# Mutating an Antibody Fv Against Dihydroneopterin Aldolase

The target was 7,8-dihydroneopterin aldolase from Mesangiospermae.

Target sequence: MDDEEIVKGDKLILRGLMFHGFHGVKPEERKLGQKFLVEVDAWLDLRAAGKSDNLVDSVSYTDIYRRIVKDIMEGPPQNLLESVAHLIASTTLTKFPQISAVRVKVGKPHVSVPGPVDYLGVEILRKRSDVQQ

Starting Fv, with heavy (H:) and light (L:) chains each numbered sequentially: VH: EVQLVQSGAEVKKPGESLKISCQAFGYTFTSYSMEWIRQMPGQGLEWIGLILPSISYTNYNENFKGQATLSADKSSSTAYLQWSSLKASDTAMYFCARSAPFGGYYDALDYWGQGTMVTVSS VL: DVVMTQTPLSLPVTPGEPASISCTSGQSPLDDDDLPYIHWYLQKPGQSPKLLIYKLSERASGVPDRFSGSGSGTDFTLKISRVEAEDVGVYFCSQARLFFTTFGQGTKLEIK

Co-folded model of the target and the binder:
Amino acid sequence: MDDEEIVKGDKLILRGLMFHGFHGVKPEERKLGQKFLVEVDAWLDLRAAGKSDNLVDSVSYTDIYRRIVKDIMEGPPQNLLESVAHLIASTTLTKFPQISAVRVKVGKPHVSVPGPVDYLGVEILRKRSDVQQ
Amino acid sequence: EVQLVQSGAEVKKPGESLKISCQAFGYTFTSYSMEWIRQMPGQGLEWIGLILPSISYTNYNENFKGQATLSADKSSSTAYLQWSSLKASDTAMYFCARSAPFGGYYDALDYWGQGTMVTVSS
Amino acid sequence: DVVMTQTPLSLPVTPGEPASISCTSGQSPLDDDDLPYIHWYLQKPGQSPKLLIYKLSERASGVPDRFSGSGSGTDFTLKISRVEAEDVGVYFCSQARLFFTTFGQGTKLEIK
Repeated sequence: MDDEEIVKGDKLILRGLMFHGFHGVKPEERKLGQKFLVEVDAWLDLRAAGKSDNLVDSVSYTDIYRRIVKDIMEGPPQNLLESVAHLIASTTLTKFPQISAVRVKVGKPHVSVPGPVDYLGVEILRKRSDVQQ
Repeated sequence: EVQLVQSGAEVKKPGESLKISCQAFGYTFTSYSMEWIRQMPGQGLEWIGLILPSISYTNYNENFKGQATLSADKSSSTAYLQWSSLKASDTAMYFCARSAPFGGYYDALDYWGQGTMVTVSS
Repeated sequence: DVVMTQTPLSLPVTPGEPASISCTSGQSPLDDDDLPYIHWYLQKPGQSPKLLIYKLSERASGVPDRFSGSGSGTDFTLKISRVEAEDVGVYFCSQARLFFTTFGQGTKLEIK
């Protein structure tokens, strides 16, 4: 499935996830931490769950949020947002075989850079083939 | 059938290094975490660390950082535990175990290797 | 740091009698979303540990219905309704997290 087909399919949507974390290369980022905003889209076939009304036929977005995103964002610090986003996406694909693709957006709403900057971040898309042999 | 097959028992002297293997069969190696646990004679289980083979991500028990190194070879579906500068107190059975995905057993260690006995004596 | 504390550490039991093993999380009470990550393992003599109970209360494949798990907050219990000779071994509780697993010290179940 190419990228255009992925974005047209069924997905789970996670928005407005906020965490205090210590990711970054600067000493103050590592010592004091900061707020991070996270979004996740996880593509999977939702037709069976829609018919059965049974969570076993789907994936719990609460598990993605609380067991993957939270543990990564509040866990061992990474140097780059690219690494954080990649870890979220790759772990989600690894832990949920039913998910075919994951989009992750990670940003810092309170960045320490010159000028009036609202938000700096990364957005990535990972397919199952990116983490499979 | 899922199976984890570990390398054979080893006898070492203090100061030597160790590299043991855990080969996975019957499942997609890169879809699961691999964890390592040791058990000193007559003692409980000590968690050593884990690896996510798909991205080579590792995390370690603080007590073993600097001693233990985890790696994986995706092409052979094999995880490795390396241990530097062995001491007599490192005499233990070393296990690999895979971590089940969330949709199944919620990171439970559903399959374990047979164990590798490592004896460190002078 | 999560510390899992098991009691008792040694459990001699008469065959046919019930047995109960307690496991306590050593830090603040776990929220309800943490409970599915509480698991139990049995290590029979001379063997590797094997998954016994997962998701707090679900029996692994092939585990007899005399085994049950329960708990809430920080306190978790494994019960065996009628102990059999084949149940001898060391029982470990655990908490799984994405980046680490914590084990209790183990409870050695023996036949009196």

All structures and effects on binding described here were predicted by computer, not measured at the bench.

## Trial 1: H:P101E + L:L98F

H:Pro101 in CDR-H3 grazed target Lys95. L:Leu98 in CDR-L3 lay against target Ile68, Asp71, Ile72 and Thr91, with a backbone hydrogen bond to Asp71. The variant was predicted to bind worse than the starting design, which remained the parent. It could not be placed reliably on the target, though phenylalanine may have been too bulky for the leucine's site.

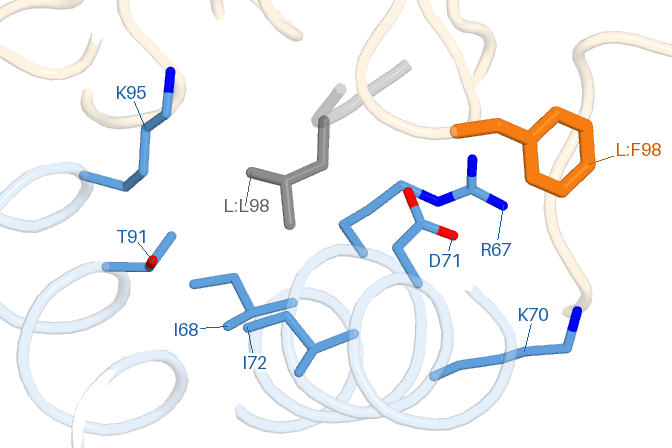
L:L98F overlaid on the parent's pose near target Ile68, Asp71, Ile72 and Thr91, with the old side chain gray, the new one orange and target residues blue. Each close-up shows one of several predicted models, with close polar atoms joined by dashes; the text counts only contacts that most of the models share.

## Trial 2: H:S31R

H:Ser31 in CDR-H1 made only light contact with target Thr94. With arginine there, the Fv was predicted to bind worse, and the mutation was dropped. No dependable complex emerged; a long, positive side chain may fit this spot poorly.

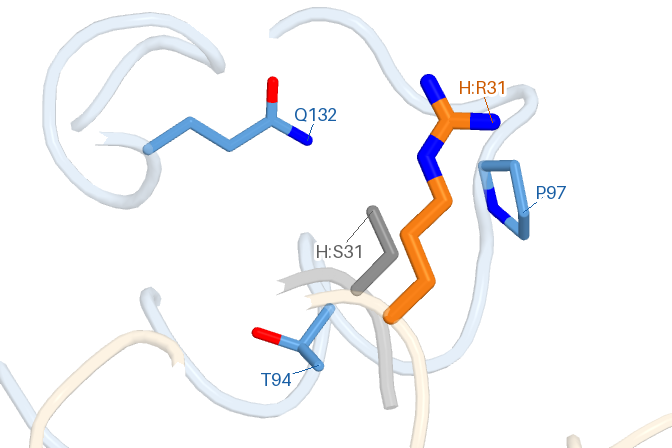
H:S31R with target Thr94, Pro97 and Gln132.

## Trial 3: H:T28L + H:G103Q + H:Y106R + L:F99N

H:Thr28 had no lasting contact, H:Gly103 brushed target Lys95, and H:Tyr106 hydrogen-bonded to target Asp63. L:Phe99 rested on target Ile72, Pro76 and Leu87. This combination was predicted to bind worse and was discarded. Its placement was uncertain. Swapping a ring for a polar amide over a hydrophobic patch is a plausible cost, but that change was not tested alone.

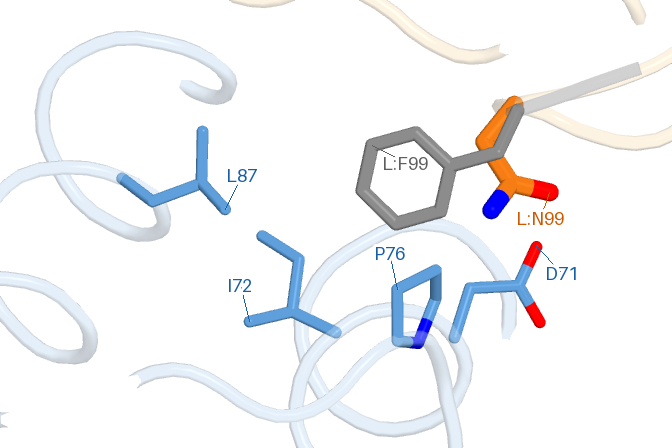
L:F99N overlaid on the parent's pose, with target Asp71, Ile72, Pro76 and Leu87.

## Trial 4: H:T30V

H:Thr30 leaned against Gln133, the target's last residue. Valine, which replaces the hydroxyl with a methyl group, gave a variant predicted to bind worse, so threonine stayed. The modelled complex was too uncertain to explain why.

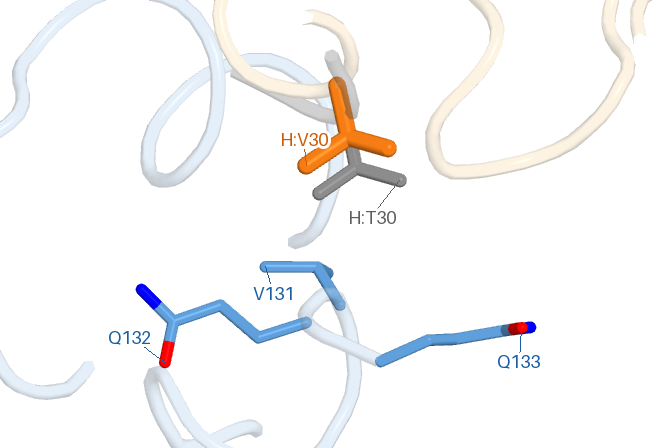
H:T30V with target Val131, Gln132 and Gln133.

## Trial 5: H:T28N + H:F29W + H:A100L + L:Y37H

H:Thr28 did not engage the target, while H:Phe29 and H:Ala100 just reached its Gln133 and Lys95, respectively. L:Tyr37 in CDR-L1 packed against target Arg67. Predicted to bind worse, the variant was set aside. It had no well-defined binding mode, and either the added heavy-chain bulk or the smaller, more polar ring at L:37 could have been responsible.

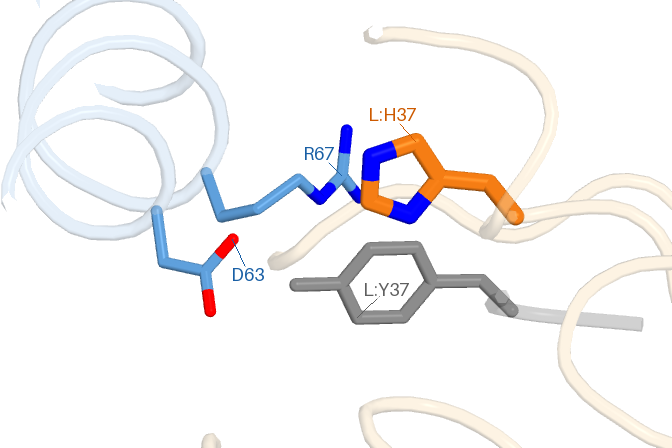
L:Y37H with target Asp63 and Arg67.

## Trial 6: H:M34I + H:G104P + H:Y105S + H:D107G

Of these residues, only H:Asp107 consistently met the target, through a salt bridge to Lys95. The mutant was predicted to bind worse, and the parent was kept. No trustworthy pose resulted. Glycine cannot supply that charge pair, which is a likely cost, although proline and glycine could also have reshaped CDR-H3.

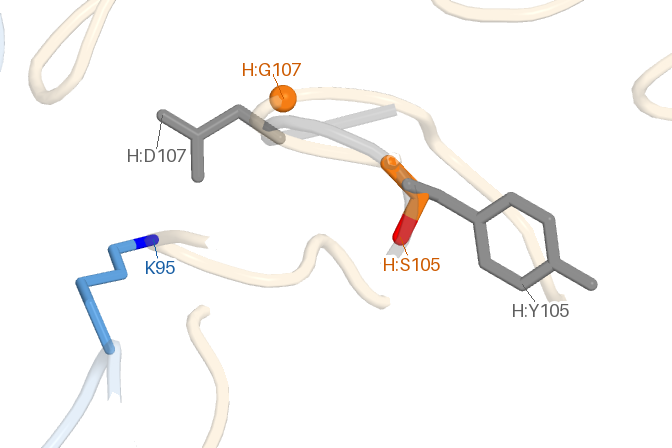
H:D107G + H:Y105S overlaid on the parent's pose, with target Lys95.

## Trial 7: H:Y32H + L:Y37F

H:Tyr32 skimmed target Thr94, and L:Tyr37 lay against target Arg67. This pair was predicted to bind better and became the new parent.

Both replacements kept the old contacts, and the differences appeared elsewhere. L:Asp34 moved its salt bridge from target Arg67 to Arg66, L:Leu35 gained a backbone hydrogen bond to Arg67, and H:Lys74 lost one to target Gln133. Removing the hydroxyl at L:37 while keeping the six-membered ring may have let CDR-L1 settle differently on the arginines, but neither mutation can be credited alone.

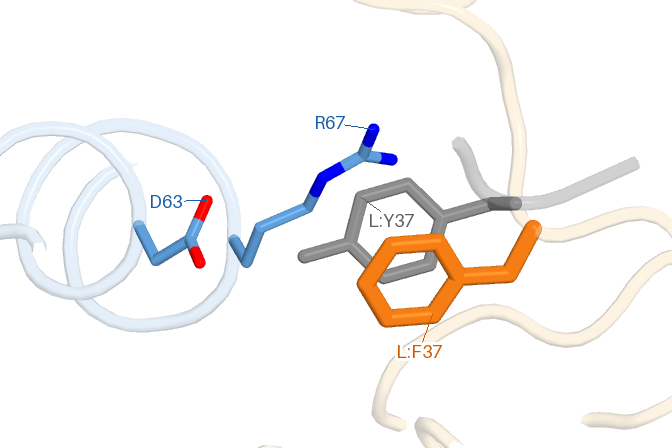
L:Y37F with target Asp63 and Arg67.

## Trial 8: H:S99D

H:Ser99 in CDR-H3 only just reached target Lys95. The aspartate variant was predicted to bind better and was carried forward. H:Asp99 formed a salt bridge with Lys95, which already paired with H:Asp107. Because this was the only mutation, the gain belongs to it, probably through added negative charge around the lysine's amino group.

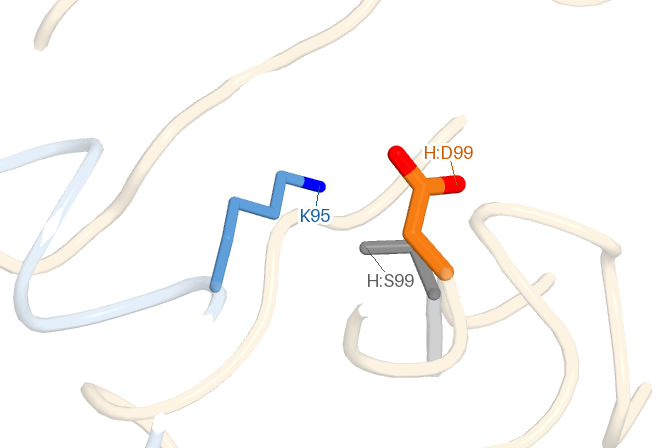
H:S99D with target Lys95.

## Trial 9: H:G104T

H:Gly104 in CDR-H3 had no persistent contact with the target. Predicted binding was about the same with threonine, and the parent was retained. The new side chain found no partner either, suggesting that the loop simply tolerated it.

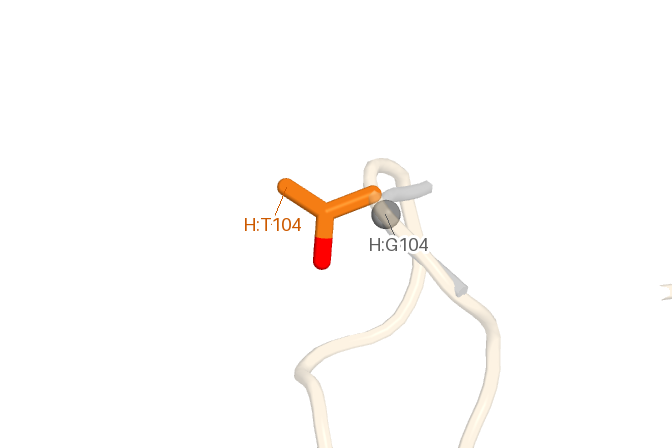
H:G104T, with no target residue near enough to show.

## Trial 10: H:T30S + H:S31W + L:R97V + L:L98I

H:Thr30 and H:Ser31 lightly touched target Thr94 and the C-terminal tail. L:Arg97 formed a salt bridge with target Asp71 while lying near the like-charged Arg67, and L:Leu98 still sat among target Ile68, Asp71, Ile72 and Thr91. The variant was predicted to bind worse and was not kept.

H:Ser30 remained peripheral, and H:Trp31 packed against target Arg128 and Gln132. L:Val97 lost the salt bridge. L:Ile98 held on to target Asp71 and Thr91 but exchanged Ile68 and Ile72 for Lys95. The CDR-L3 losses may have outweighed the tryptophan's new packing.

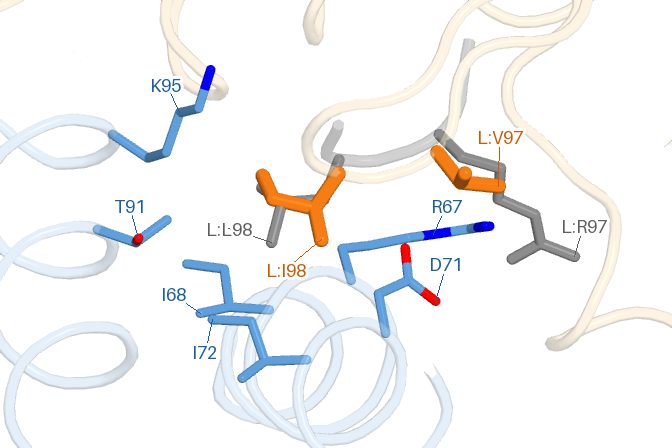
L:R97V + L:L98I with target Arg67, Ile68, Asp71, Ile72, Thr91 and Lys95.

## Trial 11: L:D31S + L:D33A + L:P36R + L:F99G

L:Asp31 grazed target Arg66, L:Asp33 packed against it, and L:Pro36 brushed target Arg67. L:Phe99 covered target Ile72 and Leu87. This Fv was predicted to bind far worse, leaving the parent in place. No reliable arrangement was found. The mutations made CDR-L1 more positive beside target arginines and deleted a hydrophobic side chain from CDR-L3, and either could have been costly.

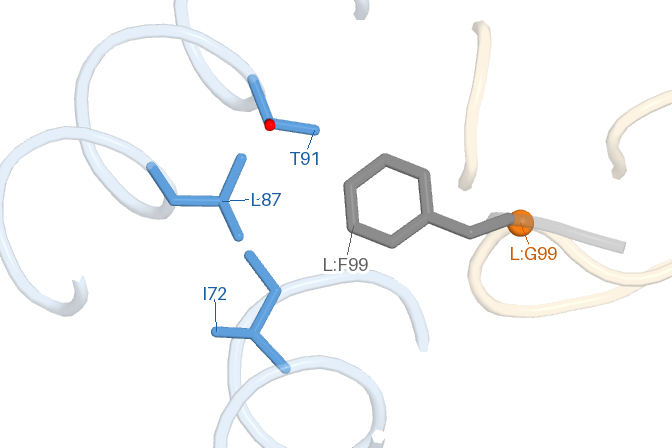
L:F99G overlaid on the parent's pose, with target Ile72, Leu87 and Thr91.

## Trial 12: H:S31R + H:H32R + H:L52F + H:D107T

H:Ser31 and H:His32 made glancing contact with target Thr94, the serine also with Gln132. H:Leu52 in CDR-H2 rested on Thr94, and H:Asp107 packed and formed a salt bridge with target Lys95. The result was predicted to bind far worse and was rejected. Its contacts could not be established, but adding arginines and removing an acid plausibly disturbed the charge match around Lys95.

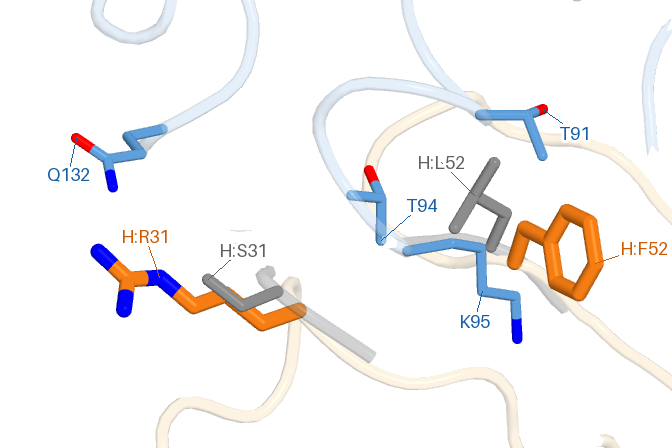
H:S31R + H:L52F with target Thr91, Thr94, Lys95 and Gln132.

## Trial 13: H:T30V

In the current parent, H:Thr30 only skimmed target Thr94, Val131 and Gln132. This time valine left predicted binding essentially unchanged, and it was not adopted. H:Val30 packed against Gln132 without evident benefit. The mutation may have cost more in trial 4 because threonine then had a firmer contact, with target Gln133, to lose.

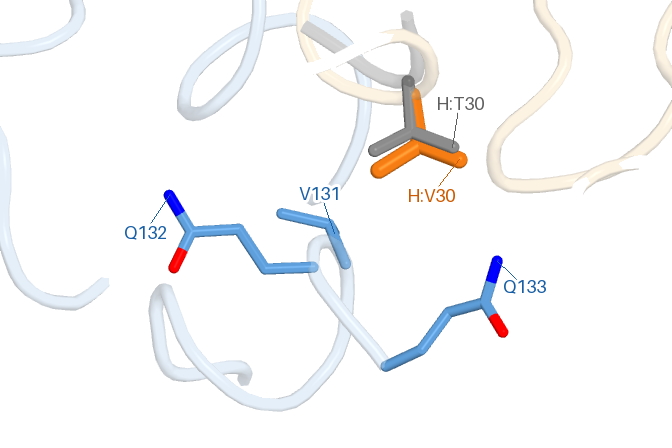
H:T30V with target Val131, Gln132 and Gln133.

## Trial 14: H:G104T + H:Y105K + L:P36K + L:A96P

L:Pro36 lightly touched target Arg67, whereas H:Gly104, H:Tyr105 and L:Ala96 had no regular contacts. Predicted to bind better, this variant became the parent.

L:Lys36 formed a salt bridge with target Asp63, L:Pro96 grazed target Arg67, and the heavy-chain replacements stayed unengaged. Hydrogen bonds appeared from H:Ser33 to target Lys95 and from H:Tyr106 to Asp63, while H:Leu52 shifted from target Thr94 to Thr91. L:Asp33 lost its packing against target Arg66, and L:Leu35 its bond to Arg67. The new salt bridge is an attractive explanation, but it was not isolated; only H:G104T had been tried alone, with little effect.

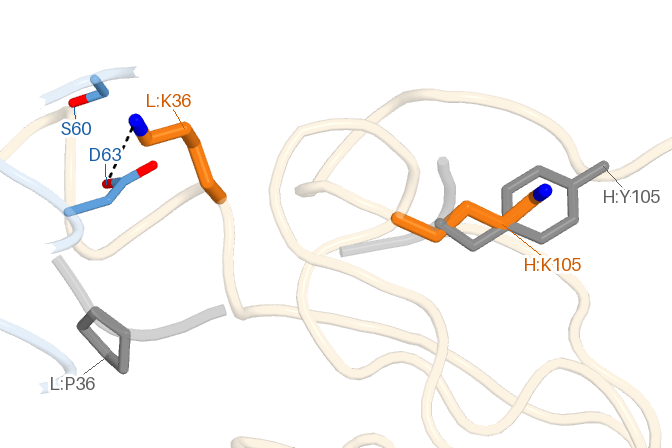
L:P36K + H:Y105K with target Ser60 and Asp63, the previous binder overlaid on the new pose.

## Trial 15: H:I55E + H:Y106M + L:D33S + L:R97L

H:Ile55 in CDR-H2 lay across target His86, Leu87 and Ser90, and H:Tyr106 packed against and hydrogen-bonded to target Asp63. L:Asp33 brushed target Thr62 and Arg66, while L:Arg97 leaned on target Arg67 and paired with Asp71. The variant was predicted to bind far worse, so the parent stood.

H:Glu55 gained a hydrogen bond to His86 but left Leu87, and L:Ser33 hydrogen-bonded to Arg66. H:Met106 and L:Leu97 kept only faint contacts, forfeiting the bonds to Asp63 and Asp71. The new hydrogen bonds apparently could not offset these losses, although no single mutation can be blamed.

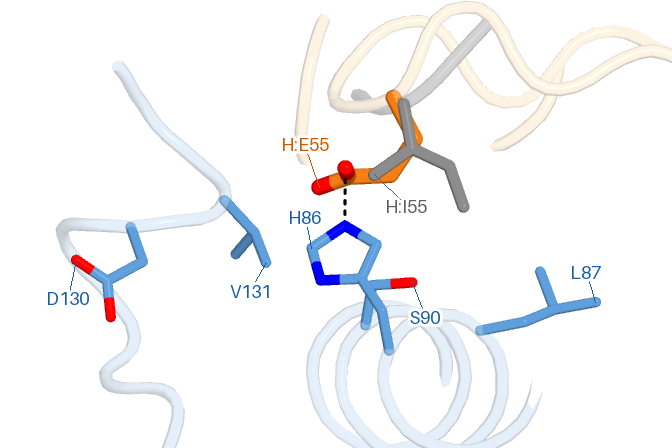
H:I55E with target His86, Leu87, Ser90, Asp130 and Val131.

## The final design

The best design came from trial 14 and carried H:Y32H + H:S99D + H:G104T + H:Y105K + L:P36K + L:Y37F + L:A96P. It was predicted to bind far better than the starting Fv, with moderate confidence in the modelled interface.

Final sequence: VH: EVQLVQSGAEVKKPGESLKISCQAFGYTFTSHSMEWIRQMPGQGLEWIGLILPSISYTNYNENFKGQATLSADKSSSTAYLQWSSLKASDTAMYFCARDAPFGTKYDALDYWGQGTMVTVSS VL: DVVMTQTPLSLPVTPGEPASISCTSGQSPLDDDDLKFIHWYLQKPGQSPKLLIYKLSERASGVPDRFSGSGSGTDFTLKISRVEAEDVGVYFCSQPRLFFTTFGQGTKLEIK

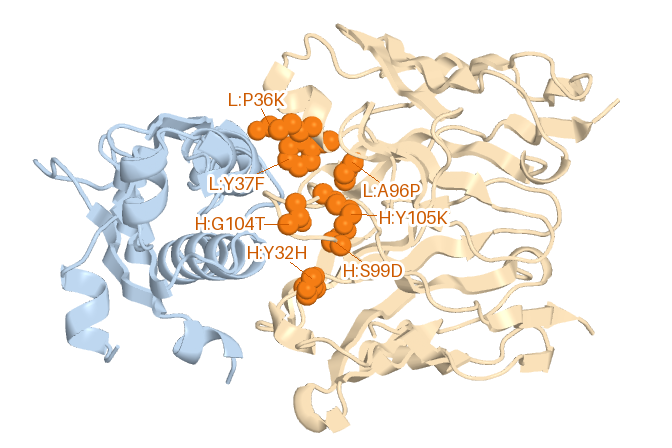
The final complex, with the target pale blue, the binder pale orange and side chains that differ from the start as orange spheres.

## What this target wants from a binder

The predictions favor matching charge locally. Target Lys95 suits acidic side chains at H:107 and H:99. H:S99D was the only improvement traced to a single mutation, although its salt bridge was not among the final model's main contacts. Target Arg66 and Arg67 suit an acidic CDR-L1, with L:Asp31 and L:Asp34 supplying charge and L:Phe37 packing alongside. Target Asp63 pairs with L:Lys36 and H:Tyr106, and target Asp71 with L:Arg97.

The models also favor hydrophobic side chains against the target's helices: L:Leu98 on Ile72 and Thr91, L:Phe99 on Ile72 and Leu87, and H:Ile55 and H:Tyr57 on Leu87. H:Phe102 covered target Arg67, Ile68, Lys95 and Phe96, though, like H:Tyr57, it was never varied.

The predictions disfavor arginine at H:31. On weaker evidence, from combined mutations, they also argue against removing H:Asp107 or L:Arg97, stripping acids from CDR-L1, changing the shape of L:Leu98, and placing small or polar residues on the hydrophobic patch around target Ile72 and Leu87.